Q: What are the target and the starting binder?

A: The target is a DUF4359 domain-containing protein from Alkalibacterium: MKKKRAVIVLLLLCSILFLTQPDKDDIYDWLASEQGITQKDDSNEAIVFGLFKKDGKQIQEMFSHYRNTGLFASEEKVFYDENSESFTIRVFGIAGQLIQMEDGFLWDWLN

The starting binder is a nanobody of 113 residues: EVQLVESGGGVVQPGGSLRLSCVASRIDVRFRPMAWYRQTPGNQRDWLATILLGDYTFYADSVKGRFTVSRDNAKNTVYLQMNSLRPEDTALYYCRDSPEDYWGQGTLVTVSS

This is the structural model for those sequences.
């Protein structure tokens, strides 16, 4: 009886996490709202993938690593700016929430 | 719909060379970053090289000095020149419209003696 109830609760939790995990569009929205990084477009033009703007300056995405386990998602993006410097954004998504993270052991496990 | 078609893969001996091609449609490779990745069975895709606007190029440490990314604007094509190939370079190689959900089918490179 206790093991059967525990299995049912676990399955319900996994179903909820699966249905609430953020998607890539949520990550792009988070980049715009929380990091000031927007995908580049011009008035009346389509989005140009890999090109972004931050503080009115064009930046380019060098690479990214996206992971989606069905329960959570994570993405690491490395940008190249006009000053020939790079910077990294790390975001972890679970239960409808997106959280910026720093490099480290936990991040290596999640991404 | 963006399509990327990789080709040029094959079987080659260690120390050999191959040039991979990625022909793009519905996008112009001149005006966006383009990247190469590879994948071995049971592993996630590894970034290899990126060519940015302004023709700046960047490479993963594992391939720096051996691989060269370039583009041919007239053919709307991105290349990966692979020299001094090693058995550990055996993988399925992908071109990516840097780095979005648009992936090709991949081209297989096998390096074996």
């Amino acid at each position: 009886m206790k093991k059967k109830r525990a299995v049912i609760v676990l399955l319900l939790l996994c179903s909820i996490l699966f249905l609430t995990q953020p998607d890539k569009d949520d990550i792009y929205d988070w980049l715009a709202s929380e990091q000031g990084i927007t995908q580049k477009d011009d008035s009346n033009e389509a989005i140009v993938f890999g090109l972004f703007k931050k503080d009115g300056k064009q930046i380019q995405e060098m690479f990214s690593h996206y992971r989606n386990t069905g329960l959570f998602a994570s993405e690491e993006k490395v940008f190249y700016d006009e000053n020939s410097e790079s910077f990294t954004i790390r975001v972890f998504g679970i239960a409808g929430q997106l959280i910026q993270m720093e490099d480290g052991f936990l991040w290596d496990w999640l991404n | 719909e963006v399509q990327l078609v990789e080709s040029g893969g094959g079987v080659v001996q260690p120390g050999g060379s191959l040039r991979l091609s990625c022909v793009a449609s519905r996008i112009d490779v001149r005006f966006r970053p383009m990247a190469w990745y590879r994948q071995t069975p049971g592993n996630q895709r590894d970034w290899l090289a990126t060519i940015l606007l302004g023709d700046y190029t960047f490479y993963a440490d594992s391939v720096k000095g051996r691989f060269t990314v370039s583009r041919d604007n007239a053919k709307n094509t991105v290349y990966l020149q692979m020299n001094s190939l090693r058995p550990e370079d055996t993988a399925l190689y992908y071109c990516r419209d840097s780095p979005e959900d648009y992936w090709g089918q991949g081209t297989l490179v096998t390096v074996s003696s």

Numbering is sequential along each chain, not by an antibody scheme. All structures and binding effects here are computed predictions, and none has been measured.

Q: Where does the nanobody sit?

A: Its CDR2 and nearby framework lie along a target strand running through Q60, M62 and S64, and also reach target Y80. CDR1 meets target V48, G50 and L51. CDR3 faces the target's loop residue F49 and its helix residues K24 and Y28.

Q: In CDR3, binder D101 forms a salt bridge with target K24. What does D101H do?

A: The modelled interaction gets stronger, and this becomes the working design. The pose shifts, and H101 rests against target F49. Binder S98 also reaches F49 as Y102 leaves it, while binder E100 settles against target K24 and Y28. The lost salt bridge is probably affordable because E100 now pairs with K24.

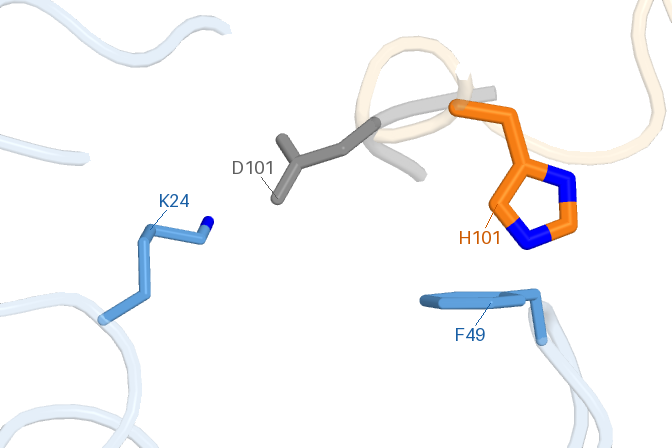
D101H beside target K24 and F49, with the old side chain gray, the new one orange and target residues blue. These views use one predicted model apiece and draw its polar contacts as dashes; the text counts only contacts that most of the models share.

Q: Binder P99, in the same loop, only grazes target S64. How does P99N fare?

A: It ranks far worse, with no reliable placement on the target. So faint a contact cannot explain that. Proline restricts the backbone, and the loop as it stands may depend on that stiffness.

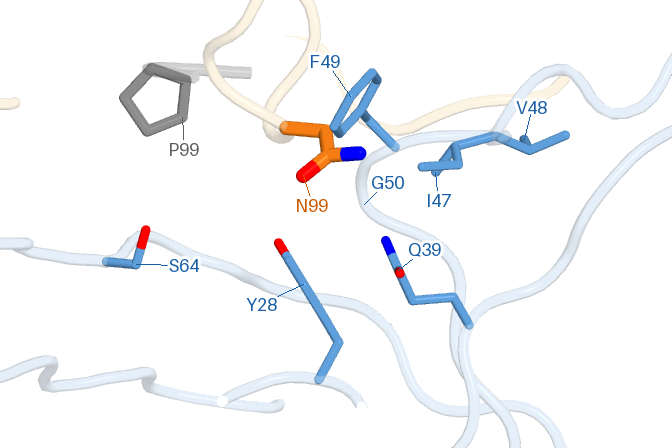
P99N laid onto the working design's pose, near target F49 and S64.

Q: Its neighbor S98 lies against target F49. What about S98A?

A: Predicted binding is sharply reduced, and the pose becomes uncertain. Alanine lacks only serine's hydroxyl, which may support the loop's shape or its fit against F49.

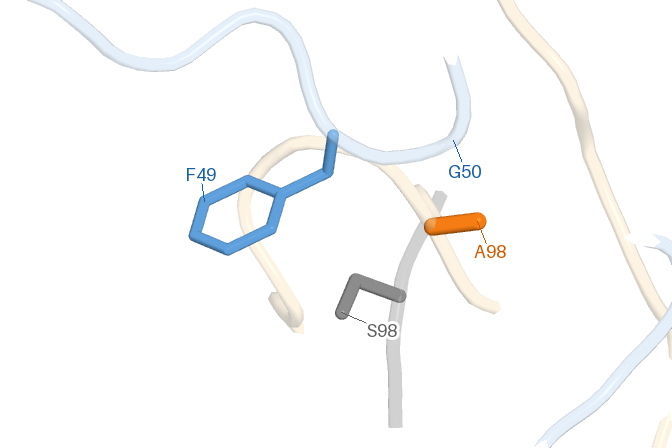
S98A laid onto the working design's pose, beside target F49 and G50.

Q: In CDR2, Y56 touches target Y80, and F58 touches M62 and Y80. What happens with Y56W+F58Y+P99A, which also replaces the proline near target S64?

A: The predicted effect is strongly negative, and no dependable pose emerges. Larger aromatics could crowd Y80 and alanine could loosen CDR3, but their effects cannot be separated.

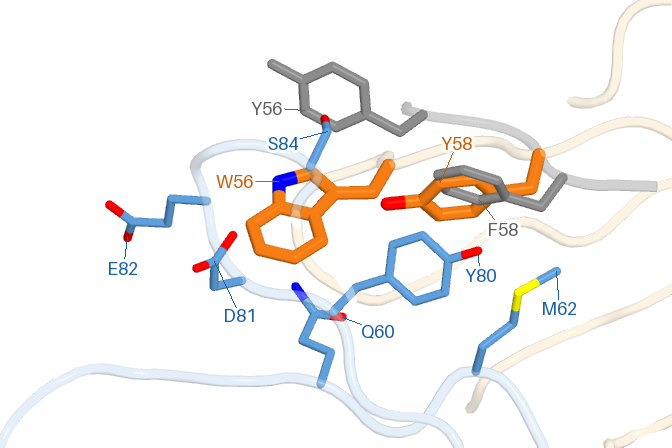
Y56W and F58Y near target Q60, M62 and Y80.

Q: And F58M alone, at that contact with target M62 and Y80?

A: By the score it is far inferior, with no trustworthy pose. Methionine is hydrophobic too, but a flexible chain probably substitutes poorly for a flat ring on this patch.

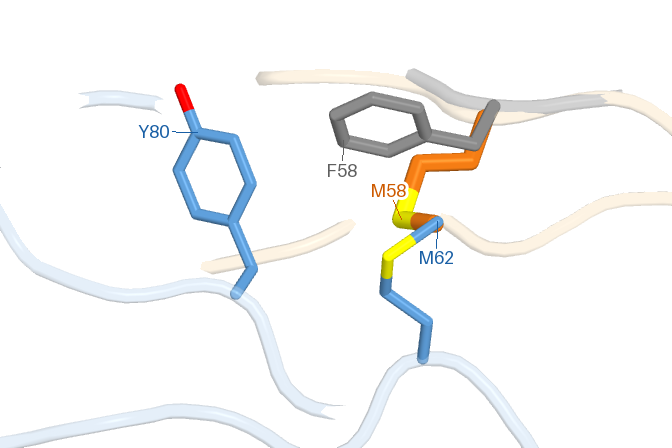
F58M laid onto the working design's pose, beside target M62 and Y80.

Q: Binder E100 forms salt bridges with target K24 and K77 and hydrogen-bonds to Y28, though it lies near the like-charged E75. D97 brushes target F49, and Y56 touches Y80. What comes of Y56R+D97N+E100M?

A: The modelled interaction gets much weaker, and the binder's position is unresolved. Removing acids and adding arginine makes it more positive, which may be unwelcome near the target's lysines. No one mutation can be blamed.

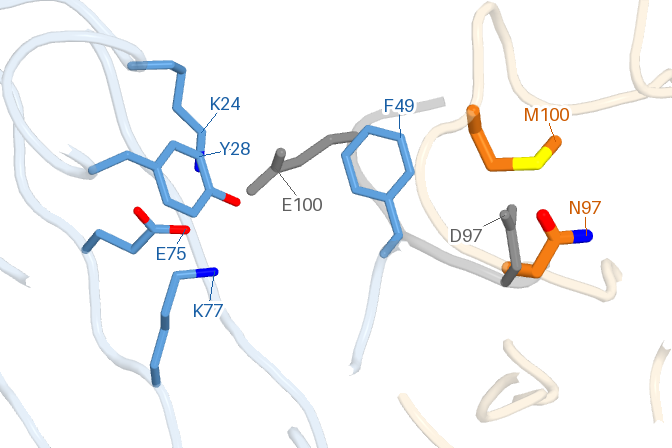
E100M and D97N laid onto the working design's pose, near target K24, Y28, F49 and K77.

Q: R32 in CDR1 touches target V48. In CDR2, L52 contacts target Q60, M62 and Y80, while L53 contacts L51 and Q60 and hydrogen-bonds to Q60 through its backbone. How does R32S+L52A+L53F do?

A: It ranks far below the working design and yields no credible pose. Shortening side chains at 32 and 52 may leave gaps, while a ring at 53 may crowd the site. Any of these could be responsible.

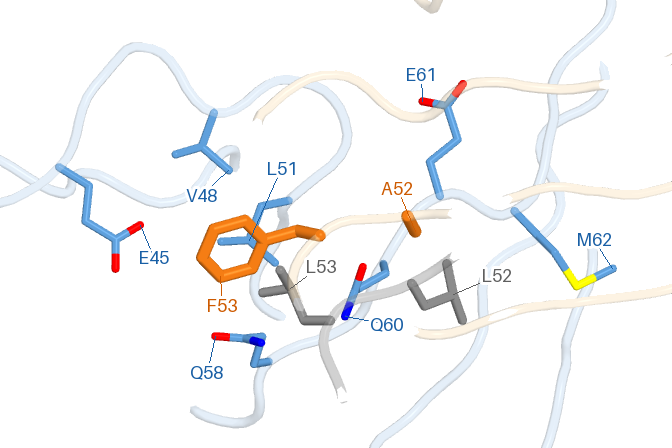
L53F and L52A near target L51, Q60 and M62.

Q: What if only the arginine against target V48 changes, as R32I?

A: Predicted binding is reduced. I32 makes just glancing contact with target V48 and F49, so the shorter, branched side chain seems to lack the reach of arginine.

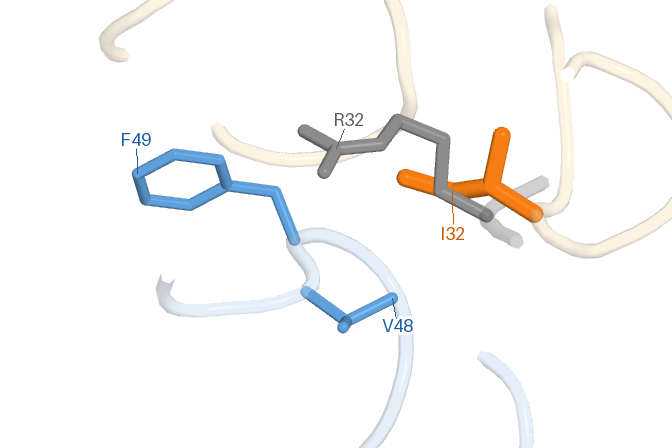
R32I beside target V48 and F49.

Q: Back at L52, which sits among target Q60, M62 and Y80, what does L52I give?

A: A large negative predicted effect, with no settled pose. Isoleucine matches leucine in size but branches closer to the backbone, which suggests that shape matters here as well as hydrophobicity.

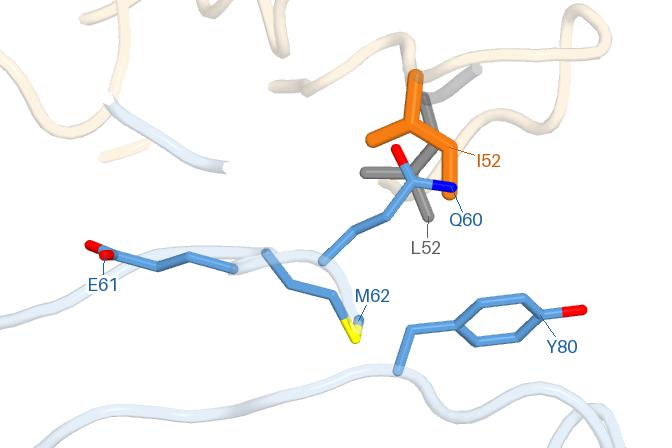
L52I laid onto the working design's pose, near target Q60, M62 and Y80.

Q: And L52R, putting a charge at the same spot?

A: It is inferior by the score. The nanobody adopts a different pose, in which R52 forms a salt bridge with target E61 and hydrogen-bonds to the backbones of V48 and E61. These polar contacts apparently do not make up for the arrangement that leucine supports.

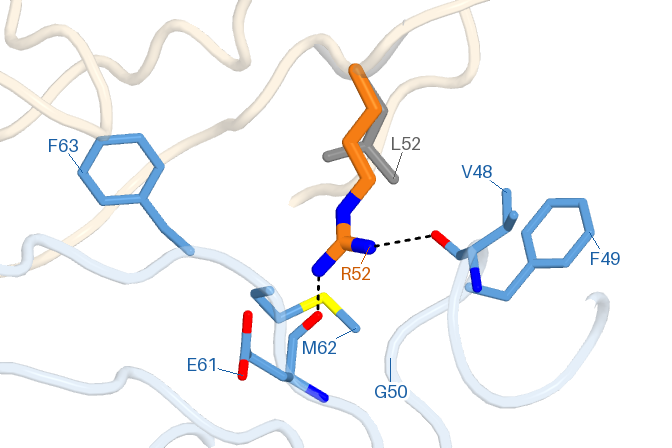
L52R with the old binder laid onto the new pose, near target V48 and E61.

Q: What does E100R do to the residue that pairs with target K24 and K77?

A: The modelled interaction weakens greatly, and no pose can be trusted. Arginine could in principle pair with target E75, but repulsion from the lysines, along with its bulk, probably dominates.

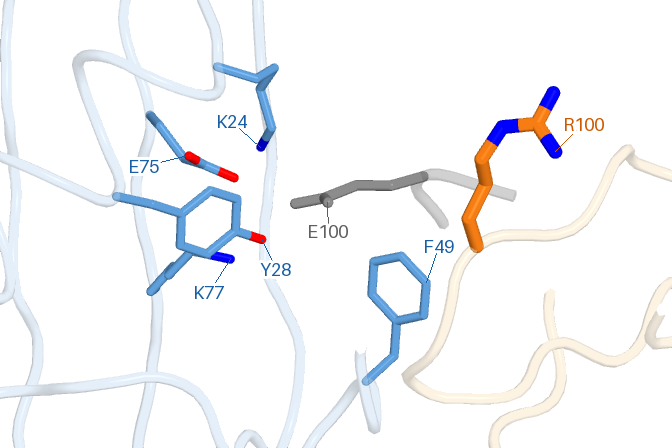
E100R laid onto the working design's pose, near target K24, Y28, E75 and K77.

Q: Binder L53 lies against target L51 and Q60. How does L53R compare?

A: It ranks much worse and has no well-defined placement. The backbone hydrogen bond needs no particular side chain, so the likelier problem is a long, charged group beside the hydrophobic L51.

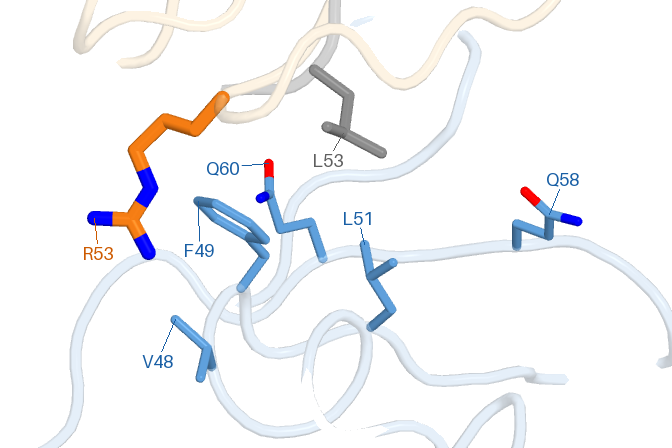
L53R near target L51, Q58 and Q60.

Q: What about E100G, removing the side chain that meets target K24, Y28 and K77?

A: Predicted binding falls steeply, leaving the pose in doubt. Glycine gives up the glutamate's contacts without supplying a replacement, and it probably makes CDR3 more flexible too.

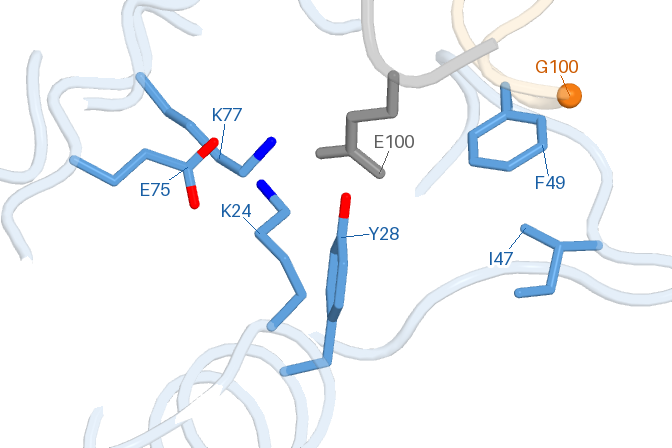
E100G laid onto the working design's pose, near target K24, Y28 and K77.

Q: L52F offers an aromatic ring to target Q60, M62 and Y80 in place of leucine. What is the result?

A: The design is far inferior by the score, without a convincing pose. The ring may be too broad and rigid for the space leucine fills.

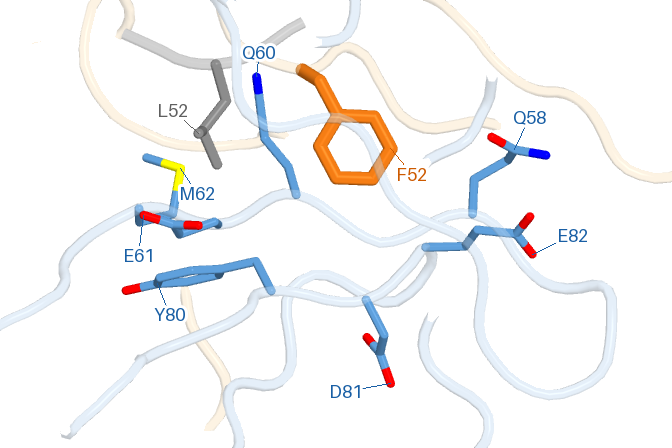
L52F near target Q60, M62 and Y80.

Q: In CDR1, P33 rests against target G50, L51 and Q60. What follows from P33L+L53Q+D97G, which also alters the L53 contact with L51 and Q60 and the faint D97 contact with F49?

A: The predicted effect is heavily negative, and the complex cannot be modelled reliably. Both CDR1 and CDR3 may loosen, and position 53 turns polar beside L51. Their separate contributions are unknown.

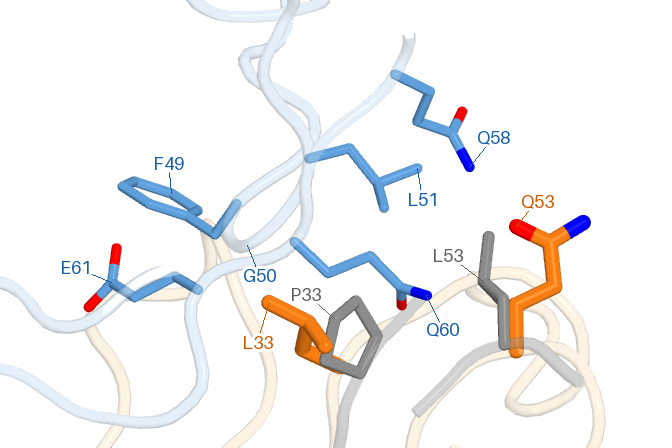
P33L and L53Q laid onto the working design's pose, near target G50, L51 and Q60.

Q: How does L52T behave against target Q60, M62 and Y80?

A: The modelled interaction gets far weaker, with no clear pose. Threonine is smaller, more polar and branched near the backbone like isoleucine, so it probably covers the patch poorly.

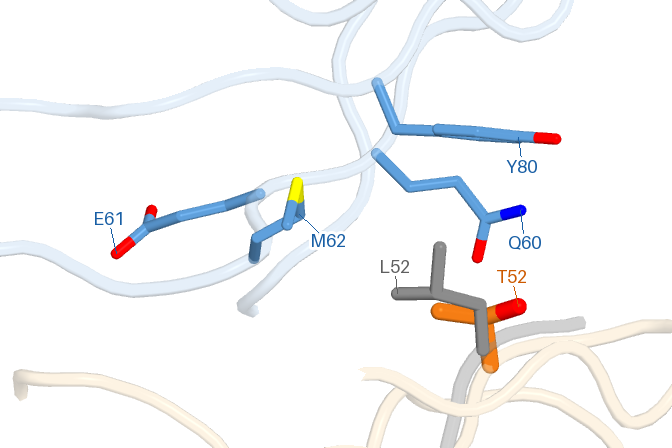
L52T laid onto the working design's pose, near target Q60, M62 and Y80.

Q: F31 in CDR1 skims target V48 and L51, P99 skims S64, and E100 engages K24, Y28 and K77. What does F31Y+P99N+E100P do?

A: Predicted binding is greatly improved, and this becomes the working design. P100 nestles against target K24, Y28 and F49 and makes a backbone hydrogen bond to K24. N99 now contacts F49, while Y31 stays as marginal as F31 was.

Elsewhere, binder Y37 regains its hydrogen bond to the backbone of target S64, and Q44 meets target R67. Binder Y56 leaves Y80, H101 leaves F49, and R96 comes near the like-charged target K24.

Since P99N alone ranks far worse, context matters. Moving the proline along by one residue may keep CDR3 stiff in a shape that fits well enough to outweigh the lost salt bridges, though this design isolates none of the mutations.

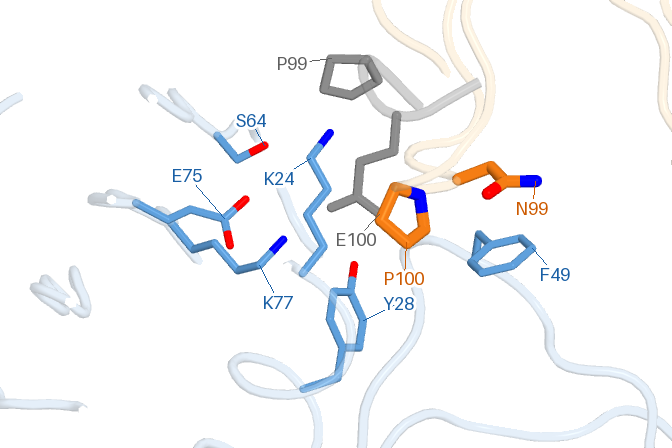
E100P and P99N near target K24, Y28, F49 and S64.

Q: With binder N99 against target F49, what does N99M do?

A: It ranks far worse, and the pose is no longer dependable. Methionine might seem a good partner for an aromatic ring, but asparagine's compact polar side chain or its backbone preferences may suit this loop better.

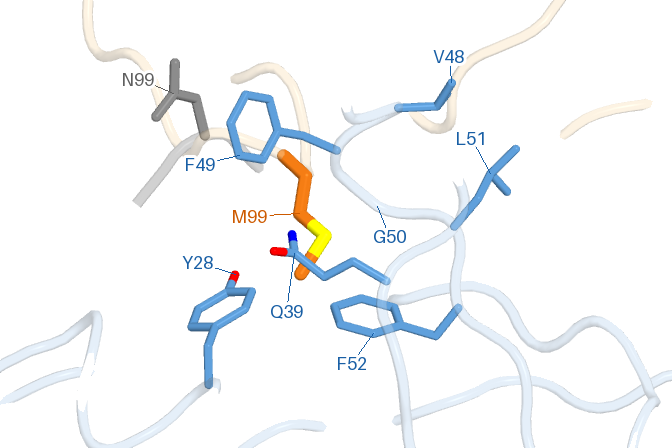
N99M laid onto the working design's pose, near target Y28, V48 and F49.

Q: P100 touches target K24, Y28 and F49. What happens when P100E restores the glutamate?

A: The predicted effect is strongly negative, with no reliable pose, even though salt bridges are possible again. This isolates the proline as important alongside Y31 and N99. As with P99N alone, the loop has no proline at either 99 or 100, which supports the stiffness explanation.

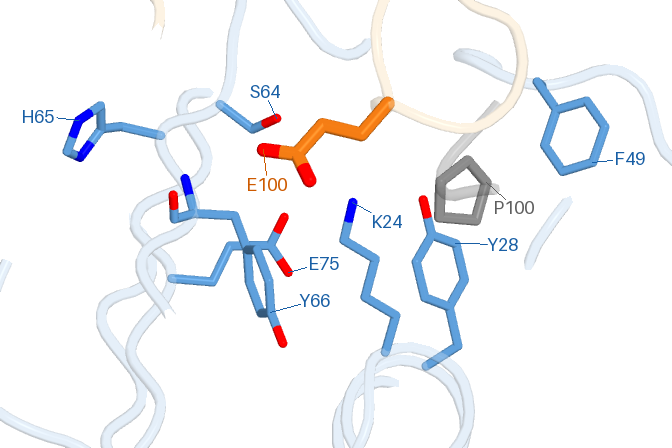
P100E laid onto the working design's pose, near target K24, Y28 and F49.

Q: Which design is best overall?

A: The one carrying F31Y+P99N+E100P+D101H: EVQLVESGGGVVQPGGSLRLSCVASRIDVRYRPMAWYRQTPGNQRDWLATILLGDYTFYADSVKGRFTVSRDNAKNTVYLQMNSLRPEDTALYYCRDSNPHYWGQGTLVTVSS

It ranks far better than the start, although its predicted interface is only moderately confident. In this complex, binder H101 hydrogen-bonds to target D25.

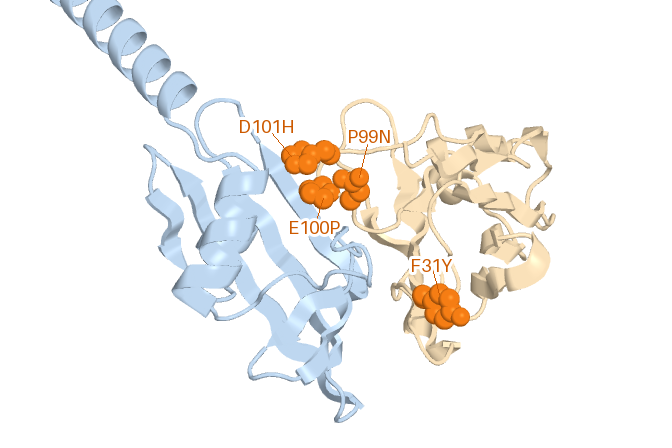
The whole final complex, with the target pale blue, the binder pale orange and side chains that differ from the start as orange spheres.

Q: What does this target want from a binder?

A: Along the target's strands, the predictions favor leucine at binder 52 against Q60, M62 and Y80, leucine at 53 against L51 and Q60, and phenylalanine at 58 against M62 and Y80. At binder 32, arginine's reach toward target V48 is preferred to isoleucine. Binder P33, Y37, W47 and T50 also line the interface, with Y37 and T50 hydrogen-bonding to the target backbone, but none is tested alone.

Around target K24, Y28 and F49, the predictions favor a CDR3 with serine at 98, asparagine at 99 paired with proline at 100, and histidine at 101. Loop shape appears to count for more here than salt bridges.

They disfavor replacing L52 or F58 even with similar hydrophobic residues, placing arginine at 52, 53 or 100, trimming S98 to alanine, putting methionine at 99, and leaving both 99 and 100 without a proline.